The starting design is a 91-residue minibinder modelled against FliS, a flagellar secretion chaperone from Serpentinimonas. It lays its second and third helices across a helical face of the target. All structures and binding effects described here are predictions, with no measurements behind them.

Target sequence: MIPPANRSARAYASVALDSRADGSGPHEVVMLLFEGLLERITLGRLAIEQRDVNNKIRHLDRALQILGEGLRTHLDTKAGGELALQLDGLYAYCSVRLLHANAHSDTAALDEVHGLIKQVADAWRETRP

Starting binder sequence: MLEEAKEALAKLENGDYDDKEENGRDLAKLFVKALKQFIKYRRELRDDDLDDEEKKKIEEEFKEFQKILREIFKELMKVLDELIEDDFEDD

Predicted complex (target, then binder):
């Protein structure tokens, strides 16, 4: 299920921040970003299998945008401390792997990033208040 | 669990540098496994039913695990730097 990415994510994050009293963060927005990222990686992988270069680039560029502008921007480095720094480093690693996959049509690199992000998303889901 | 993480990290630190992509893949997998365990420790420490001795024991394990997680992260960032250099260097 793909919501309208920018509008839903921004509105949802704003509502989540306003309604939080116990410091649980914009948990649902981050989950939507993970789900969107995983979907874009899957679509990029499919585009590679279909030899559809234009859709490969479009989906993987969007995946990089979600990772860089979505997930990394929503890291709360003040409240998250060292964990937020470590997550940011993992996201940087994933970005480099996505760039490699885009440049070389490397589905193994896509599978790697998909698996890493899915495990982080699963762990993030378990932190739901 | 701590010992398993230490052994895995030691094997990766002694890995073959010529296989940077494989080393990065293994380090990233190890890091995510360690991150999931870190999150479990944080949940356990929020449990109000723990007595003081149980909480102290979990806190000691958590701090040692943070040290392991830092080492895995440091090694992953080294591999990341090497991958960036290879992609942007001319022959």
């Amino acid at each position: 299920m793909i919501p309208p990415a920018n509008r839903s994510a921004r509105a949802y994050a704003s509502v989540a921040l306003d309604s939080r009293a116990d410091g649980s963060g914009p948990h649902e927005v981050v989950m939507l970003l993970f789900e969107g990222l995983l979907e874009r990686i899957t679509l990029g992988r499919l585009a590679i299998e279909q030899r559809d270069v234009n859709n490969k680039i479009r989906h993987l560029d969007r995946a990089l945008q979600i990772l860089g502008e979505g997930l990394r921007t929503h890291l709360d480095t003040k409240a998250g401390g060292e964990l937020a720094l470590q997550l940011d480093g993992l996201y940087a690693y994933c970005s480099v792997r996505l760039l490699h996959a885009n440049a070389h049509s490397d589905t193994a690199a896509l599978d790697e990033v998909h698996g890493l992000i899915k495990q982080v998303a699963d762990a993030w889901r378990e932190t739901r208040p | 669990m701590l010992e398993e993480a230490k052994e895995a990290l030691a094997k990766l630190e002694n890995g073959d540098y010529d296989d940077k992509e494989e080393n990065g893949r293994d380090l990233a997998k190890l890091f995510v496994k360690a991150l999931k365990q870190f999150i479990k420790y944080r949940r356990e420490l929020r449990d109000d039913d723990l007595d003081d001795e149980e909480k102290k024991k979990i806190e000691e394990e958590f701090k040692e695990f943070q040290k392991i997680l830092r080492e895995i992260f440091k090694e992953l960032m080294k591999v990341l730097d090497e991958l960036i250099e290879d992609d942007f260097e001319d022959d």

On binder helix 2, Ala28, Phe31, Val32 and Leu35 meet a hydrophobic stretch that includes target Leu83, Leu87, Leu90, Leu116 and Val120. Helix 3 brings Phe73 over target Gly89, and Leu76 and Leu80 against target Tyr93, which also hydrogen bonds to the binder backbone at Gly24 and Arg25. Salt bridges join binder Glu21 to target Arg97 and binder Arg70 to target Glu82.

Every substitution is in the binder. Each variant is built on and compared with the baseline, the best design so far, and is carried forward only if it ranks higher.

## Variant 1

What happens when G24L puts a leucine where helix 2 has no side chain?

Result: The variant ranks far lower. Gly24 lies close enough to target Tyr93 for a backbone hydrogen bond, and with leucine the binder has no reliable placement. A likely reason is that there is too little room here for a bulky side chain.

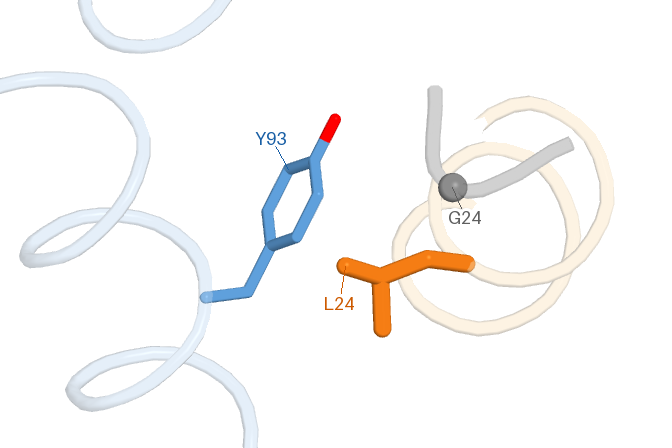
G24L beside target Tyr93, with the old residue in gray, the new side chain in orange and the target in blue. The close-ups each come from a single predicted structure, whose polar contacts are dashed; the text follows the consensus of the predictions, so the two can differ.

## Variant 2

Does it matter if R42K exchanges one positive side chain for another on helix 2?

Result: The ranking is essentially unchanged, so Arg42 stays. Arginine only grazes target Leu83, and lysine makes no consistent contact, which suggests there is little to lose.

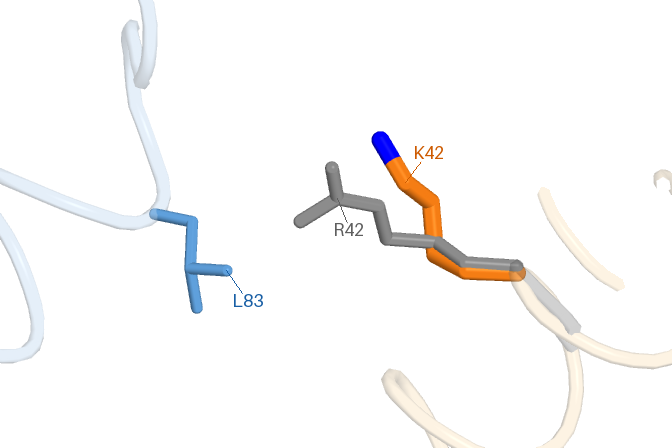
R42K near target Leu83.

## Variant 3

How does the binder fare with G24S/F31L/R43L/L83F?

Result: It is strongly disfavored by the calculation, and its position on FliS becomes uncertain. In the baseline, binder Gly24 and Leu83 both meet target Tyr93, Phe31 rests against target Gln86 and Leu90, and Arg43 brushes target Glu126. Crowding around the tyrosine is plausible, but no substitution can be singled out.

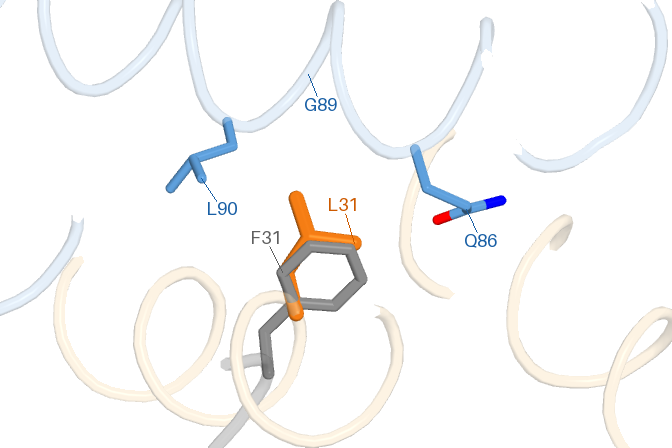
F31L with target Gln86, Gly89 and Leu90.

## Variant 4

What should we expect from R25K/A28T/Q66L/F73L?

Result: This combination ranks much worse, with no dependable model of the complex. Binder Arg25 originally meets target Tyr93 and Glu112, Ala28 nestles against target Tyr93 and Leu116, and Phe73 covers target Gln86 and Gly89. Binder Gln66 is peripheral. Branched threonine may fit poorly in the alanine's space, though the other changes could also matter.

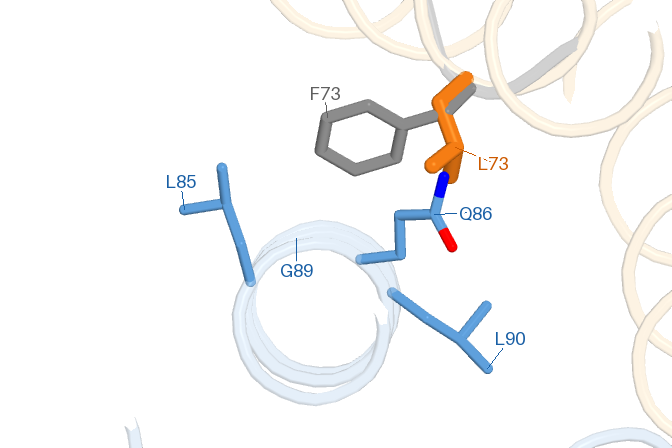
F73L, with the variant laid onto the earlier design's pose, beside target Leu85, Gln86, Gly89 and Leu90.

## Variant 5

Where does F31V/K36N/R43Y/R70H land?

Result: It ranks far lower, and no convincing arrangement emerges. Valine has less reach than binder Phe31 toward target Leu90, and mostly neutral histidine is a poor stand-in for Arg70 in the salt bridge to target Glu82. Either loss could contribute, whereas binder Lys36 and Arg43 have only marginal contacts to give up.

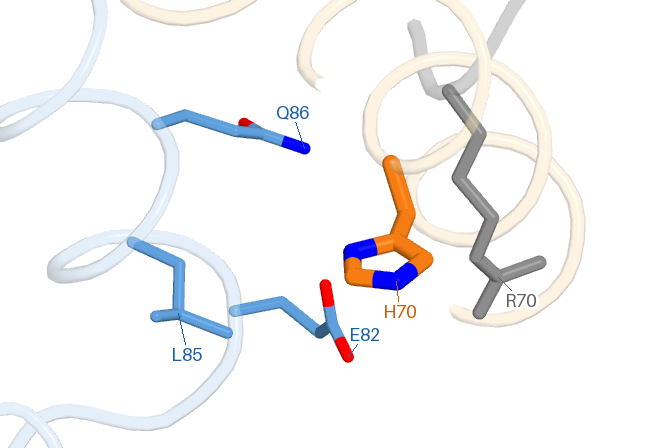
R70H with target Glu82, Leu85 and Gln86.

## Variant 6

What if all the changes fall on helix 2, as in A28I/V32H/R42I/R43Y?

Result: The calculation strongly disfavors the variant and cannot place it reliably. Binder Ala28 and Val32 face a largely nonpolar patch around target Leu116, while both arginines sit at the fringe. Extra bulk at 28 and a polar ring at 32 may suit that patch poorly, though neither is tested alone.

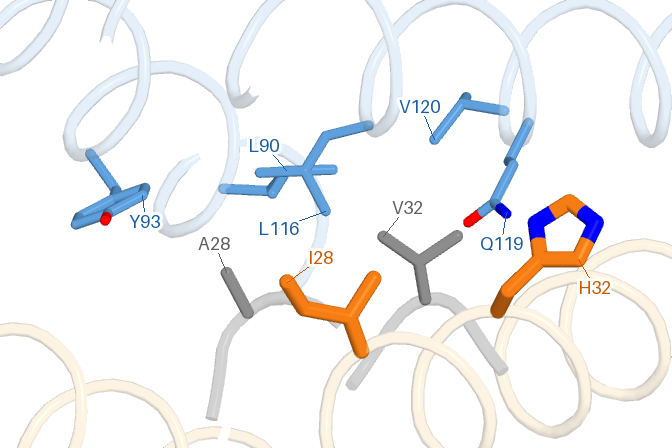
V32H and A28I among target Leu90, Tyr93, Leu116, Gln119 and Val120.

## Variant 7

And what if they all fall on helix 3, as in F73L/L76W/M77P/L80F?

Result: The design ranks far worse, with no trustworthy bound arrangement. The original residues form a strip along target Gly89, Ala92, Tyr93 and Val96. Proline lacks the backbone hydrogen that a helix relies on and may distort this strip, while the new aromatic rings may crowd the tyrosine.

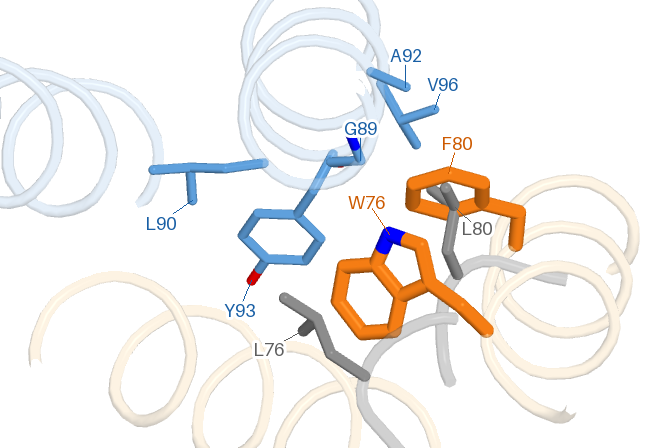
L80F and L76W facing target Gly89, Leu90, Ala92, Tyr93 and Val96.

## Variant 8

What does F73K do, trading an aromatic ring on helix 3 for a positive charge?

Result: It ranks higher and becomes the baseline. Phe73 lies against target Gln86 and Gly89. Lysine keeps the glycine contact, hydrogen bonds to the backbone of target Leu85 and forms a salt bridge with target Asp88. Its carbon chain seems to supply the packing while its charged tip reaches polar partners that phenylalanine cannot satisfy.

The interface also adjusts elsewhere. Binder Leu35 gains contact with target Gln86 and Leu90, while binder Gly24 and Arg25 lose their backbone hydrogen bonds to target Tyr93.

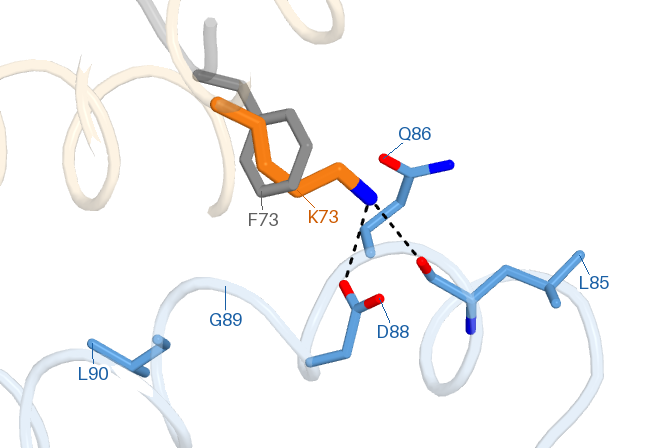
F73K with target Leu85, Gln86, Asp88, Gly89 and Leu90.

## Variant 9

With Lys73 in place, how does A28S/L69M/L76I/L83P compare?

Result: It ranks much lower, and its placement is unresolved. In the baseline, binder Ala28, Leu76 and, faintly, Leu83 touch target Tyr93, while Leu69 meets target Gln86. Reshaping the tyrosine's surroundings could be costly, as could a proline in helix 3.

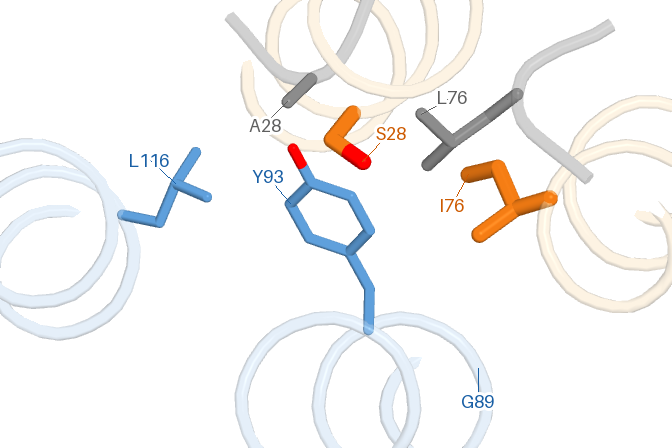
A28S and L76I near target Gly89, Tyr93 and Leu116.

## Variant 10

What comes of E21W/K36Y/L80V/I84W, which adds aromatic rings to both helices?

Result: The variant is disfavored by the calculation. Binder Trp21 lies against target Val96, Arg97 and His100, but Glu21's salt bridge to that arginine is gone. Tyr36 keeps target Ala123 and loses Gln119. Binder positions 80 and 84 both let go of target Val96, with Trp84 meeting target Leu99 instead. The new contacts apparently do not repay the lost ones.

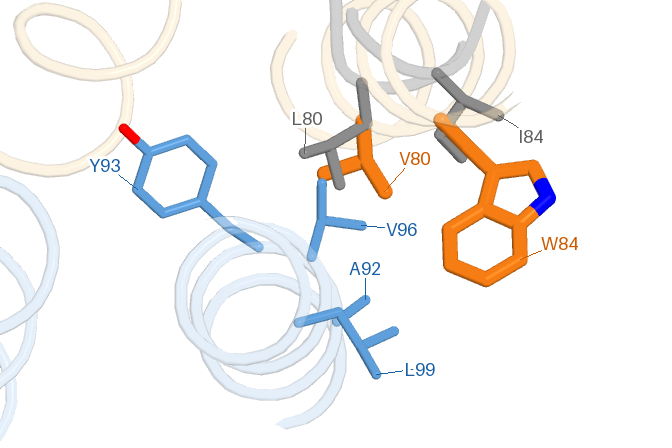
L80V and I84W with target Ala92, Tyr93, Val96 and Leu99.

## Variant 11

How does F38T, a small polar residue in place of a ring on helix 2, affect the ranking?

Result: It comes out about level, and Phe38 stays. The ring contacts target Glu82, Leu83 and Gln86, whereas threonine only skims the leucine. Binder Arg42 settles against that leucine and gives up a salt bridge to target Glu82, perhaps covering for the missing ring.

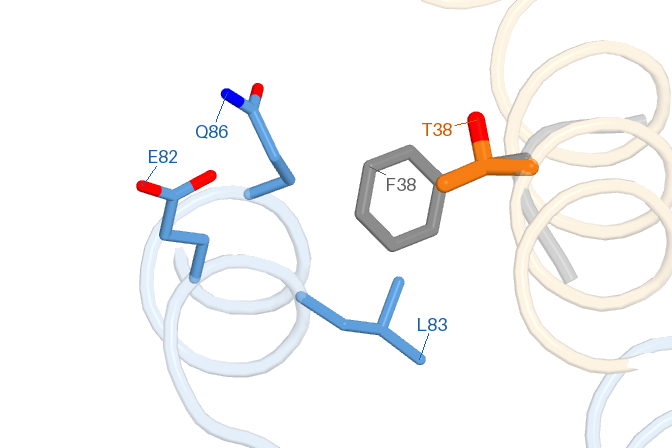
F38T beside target Glu82, Leu83 and Gln86.

## Variant 12

What is the net effect of E21Y/V32A/L80M/D87F?

Result: The design ranks worse. Binder Tyr21 loses the salt bridge to target Arg97 and finds no lasting partner. Ala32 scarcely reaches target Leu116, Gln119 and Val120, all of which valine contacts. Met80 preserves the leucine's contacts and Phe87 adds packing with target Leu99, His100 and Ala103, so the losses on helix 2 are the likelier explanation.

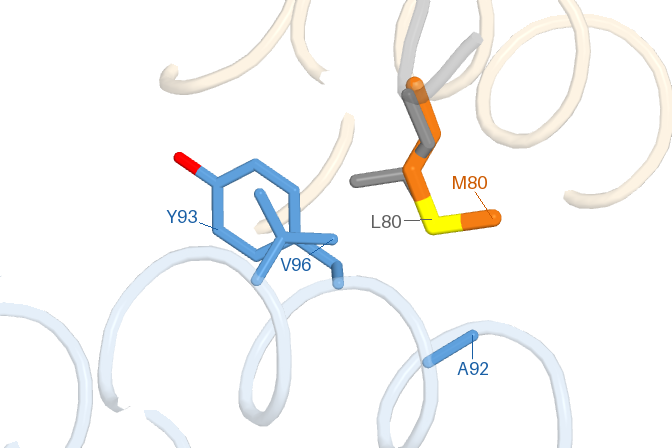
L80M against target Ala92, Tyr93 and Val96.

## Variant 13

How does the calculation treat G24A/V32L/R43K/Q66M?

Result: It disfavors the set. Binder Ala24 presses more closely on target Tyr93, and Leu32 trades target Leu116 for Leu90. Lys43 loses arginine's hydrogen bond to the backbone of target Thr127, while Met66 gains target Leu85 and Gln86. Because binder Ala28 and Leu35 also lose contacts, added bulk at 24 or 32 may be nudging helix 2 out of place.

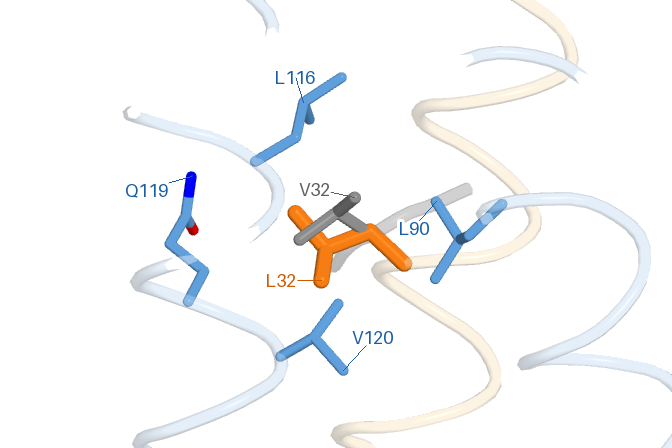
V32L among target Leu90, Leu116, Gln119 and Val120.

## Variant 14

What follows from E21R/F31L/I84L/D87E?

Result: This variant ranks lower. Binder Arg21 gains a salt bridge with target Glu112, but puts a positive charge beside target Arg97, formerly Glu21's partner. Leu31 and Leu84 keep their predecessors' contacts, and Glu87 adds a hydrogen bond to target His100. Charge repulsion is a reasonable suspect, though it is not isolated.

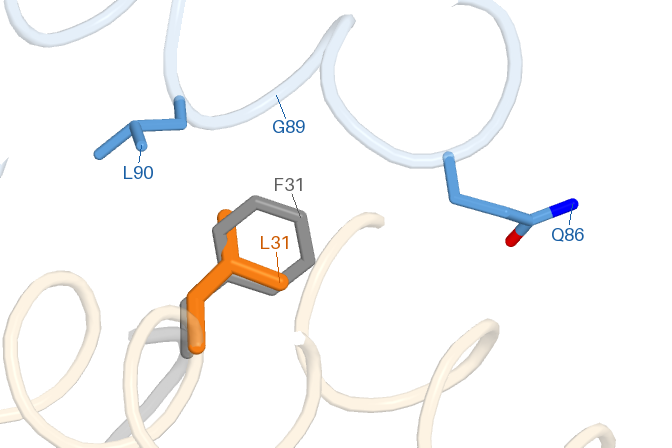
F31L near target Gln86, Gly89 and Leu90.

## Variant 15

Where would you place V32A/R42K/L69P/L76F?

Result: It ranks far worse and yields no credible complex. In the baseline, binder Val32 meets target Leu116 and Val120, Arg42 pairs with target Glu82, Leu69 touches target Gln86, and Leu76 touches target Tyr93. A proline within helix 3 and a shorter side chain at 32 could weaken the fit of both helices.

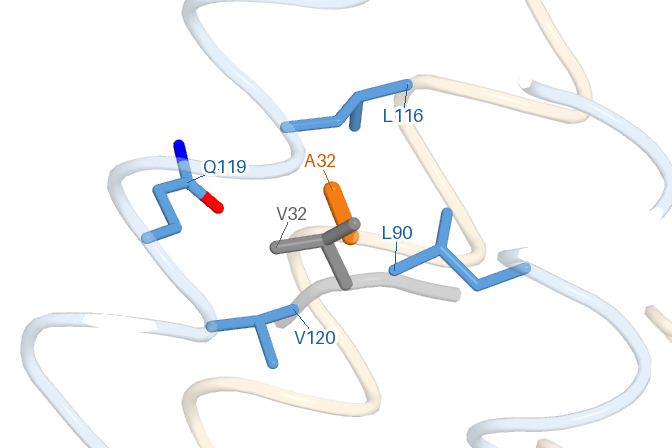
V32A with target Leu90, Leu116, Gln119 and Val120.

## Variant 16

What does L76D do, trading a hydrophobic side chain on helix 3 for a negative charge?

Result: It is heavily disfavored by the calculation. Leu76 rests on target Tyr93, while aspartate holds no stable contact. Binder Ala28 and Val32 also lose target Leu116, despite new polar contacts elsewhere on helix 2. A short carboxylate, which prefers water, probably cannot replace leucine's nonpolar cover over the tyrosine ring.

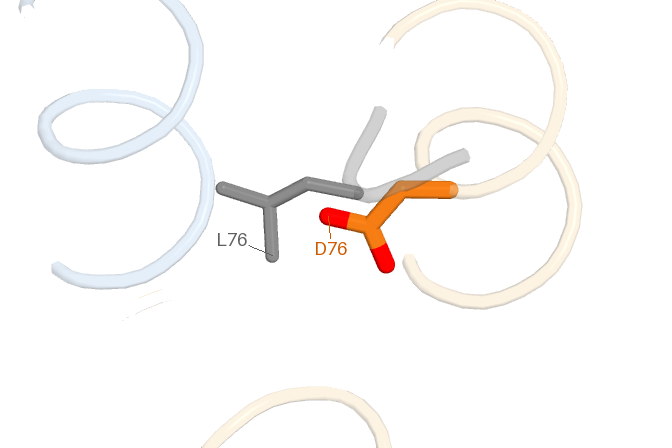
L76D, with the old binder laid onto the new pose and no target residue close enough to draw.

## Variant 17

Does R42K behave differently now that the baseline carries Lys73?

Result: Again the rank hardly moves, and Arg42 is retained. Here the arginine forms a salt bridge with target Glu82, and lysine does the same. Either positive side chain appears to serve.

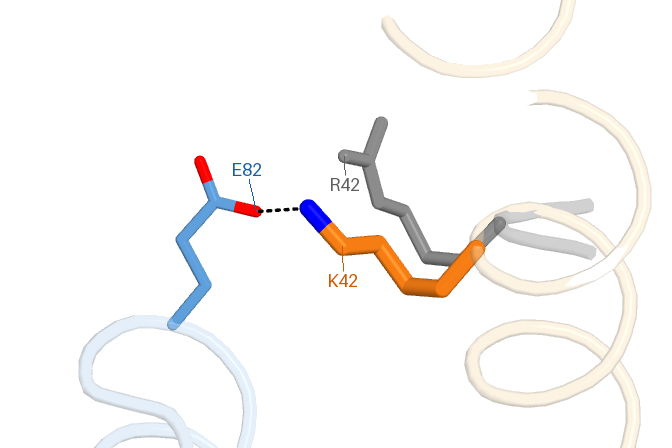
R42K beside target Glu82.

## Variant 18

How does R43K/F62M/Q66M/D87E fare?

Result: It is favored by the calculation and becomes the baseline. Binder Asp87 only grazes target His100, but the longer Glu87 lies against it and hydrogen bonds to both target His100 and His104. Met66 reaches target Glu82 and Leu83, where glutamine has no consistent contact. Lys43 gives up the hydrogen bond to target Thr127, and position 62 has no lasting target contact either way.

Better reach at 66 and 87 may explain the gain, but the credit belongs to the set. R43K, Q66M and D87E all appear in lower-ranking variants too, so the accompanying substitutions matter.

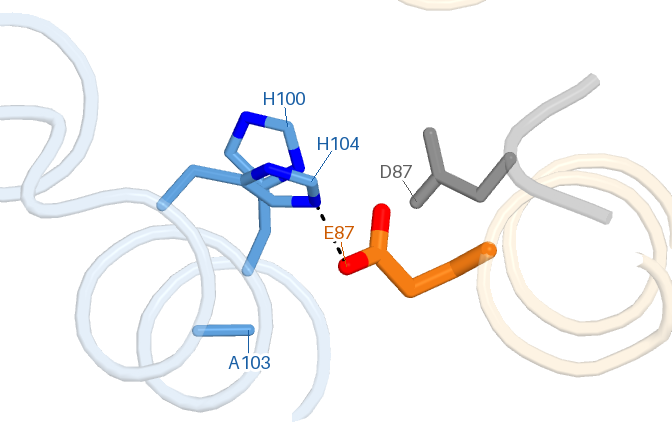
D87E with target His100, Ala103 and His104.

## Variant 19

What changes when L69M puts a more flexible hydrophobic side chain on helix 3?

Result: The variant roughly ties with the baseline, so Leu69 stays. Methionine keeps the contact with target Gln86 and adds target Leu83. The contacts do not explain why this brings no gain.

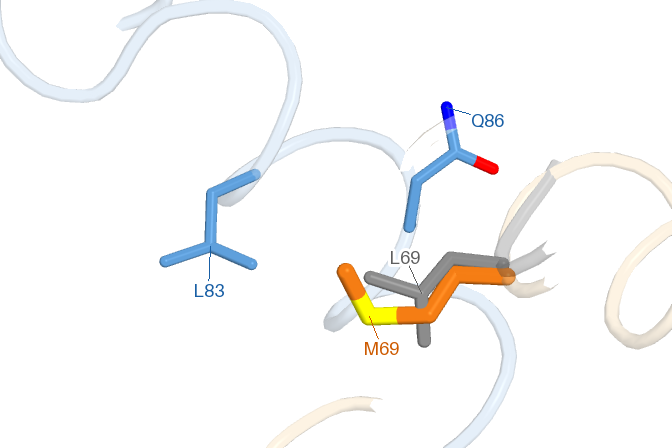
L69M against target Leu83 and Gln86.

## What FliS wants from a binder

The best design is variant 18, which carries R43K/F62M/Q66M/F73K/D87E relative to the start. It ranks far higher than the starting design, and its interface is predicted with confidence.

Final binder sequence: MLEEAKEALAKLENGDYDDKEENGRDLAKLFVKALKQFIKYRKELRDDDLDDEEKKKIEEEMKEFMKILREIKKELMKVLDELIEDEFEDD

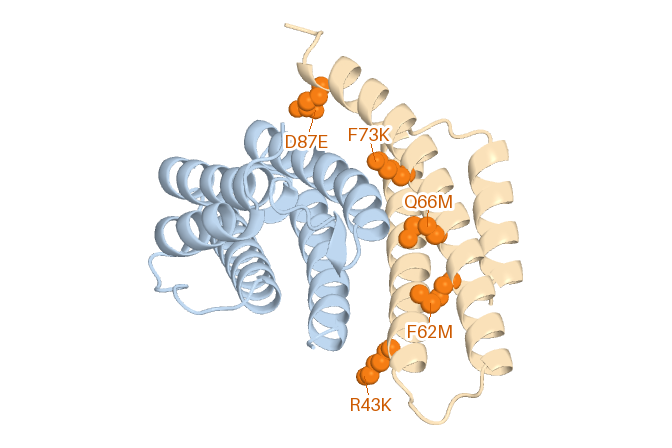
The final complex, with FliS in pale blue, the binder in pale orange and the side chains that differ from the start as orange spheres.

The predictions favor a closely fitted, nonpolar center over target Leu90, Tyr93, Val96 and Leu116. Single substitutions give the clearest evidence: glycine is much preferred to leucine at binder position 24, and leucine to aspartate at 76. Combined substitutions suggest, less directly, keeping a small Ala28, an aromatic Phe31, a medium-sized Val32, and aliphatic Leu80 and Ile84.

Around that center, the predictions favor side chains that reach polar partners. Binder Lys73 is the only improvement shown in isolation. In the final model it keeps its hydrogen bond to the backbone of target Leu85, though the salt bridge to target Asp88 is no longer seen. The favored design also pairs binder Glu21 with target Arg97, Arg70 with target Glu82, and Glu87 with target His100 and His104, while Met66 extends the packing to target Leu83. Binder positions 38, 42 and 69 tolerate the single substitutions tried.

Above all, the predictions argue against bulk at binder position 24 and a short acidic side chain at 76. More tentatively, they disfavor proline in helix 3, replacing Val32, and giving up the negative charge at 21.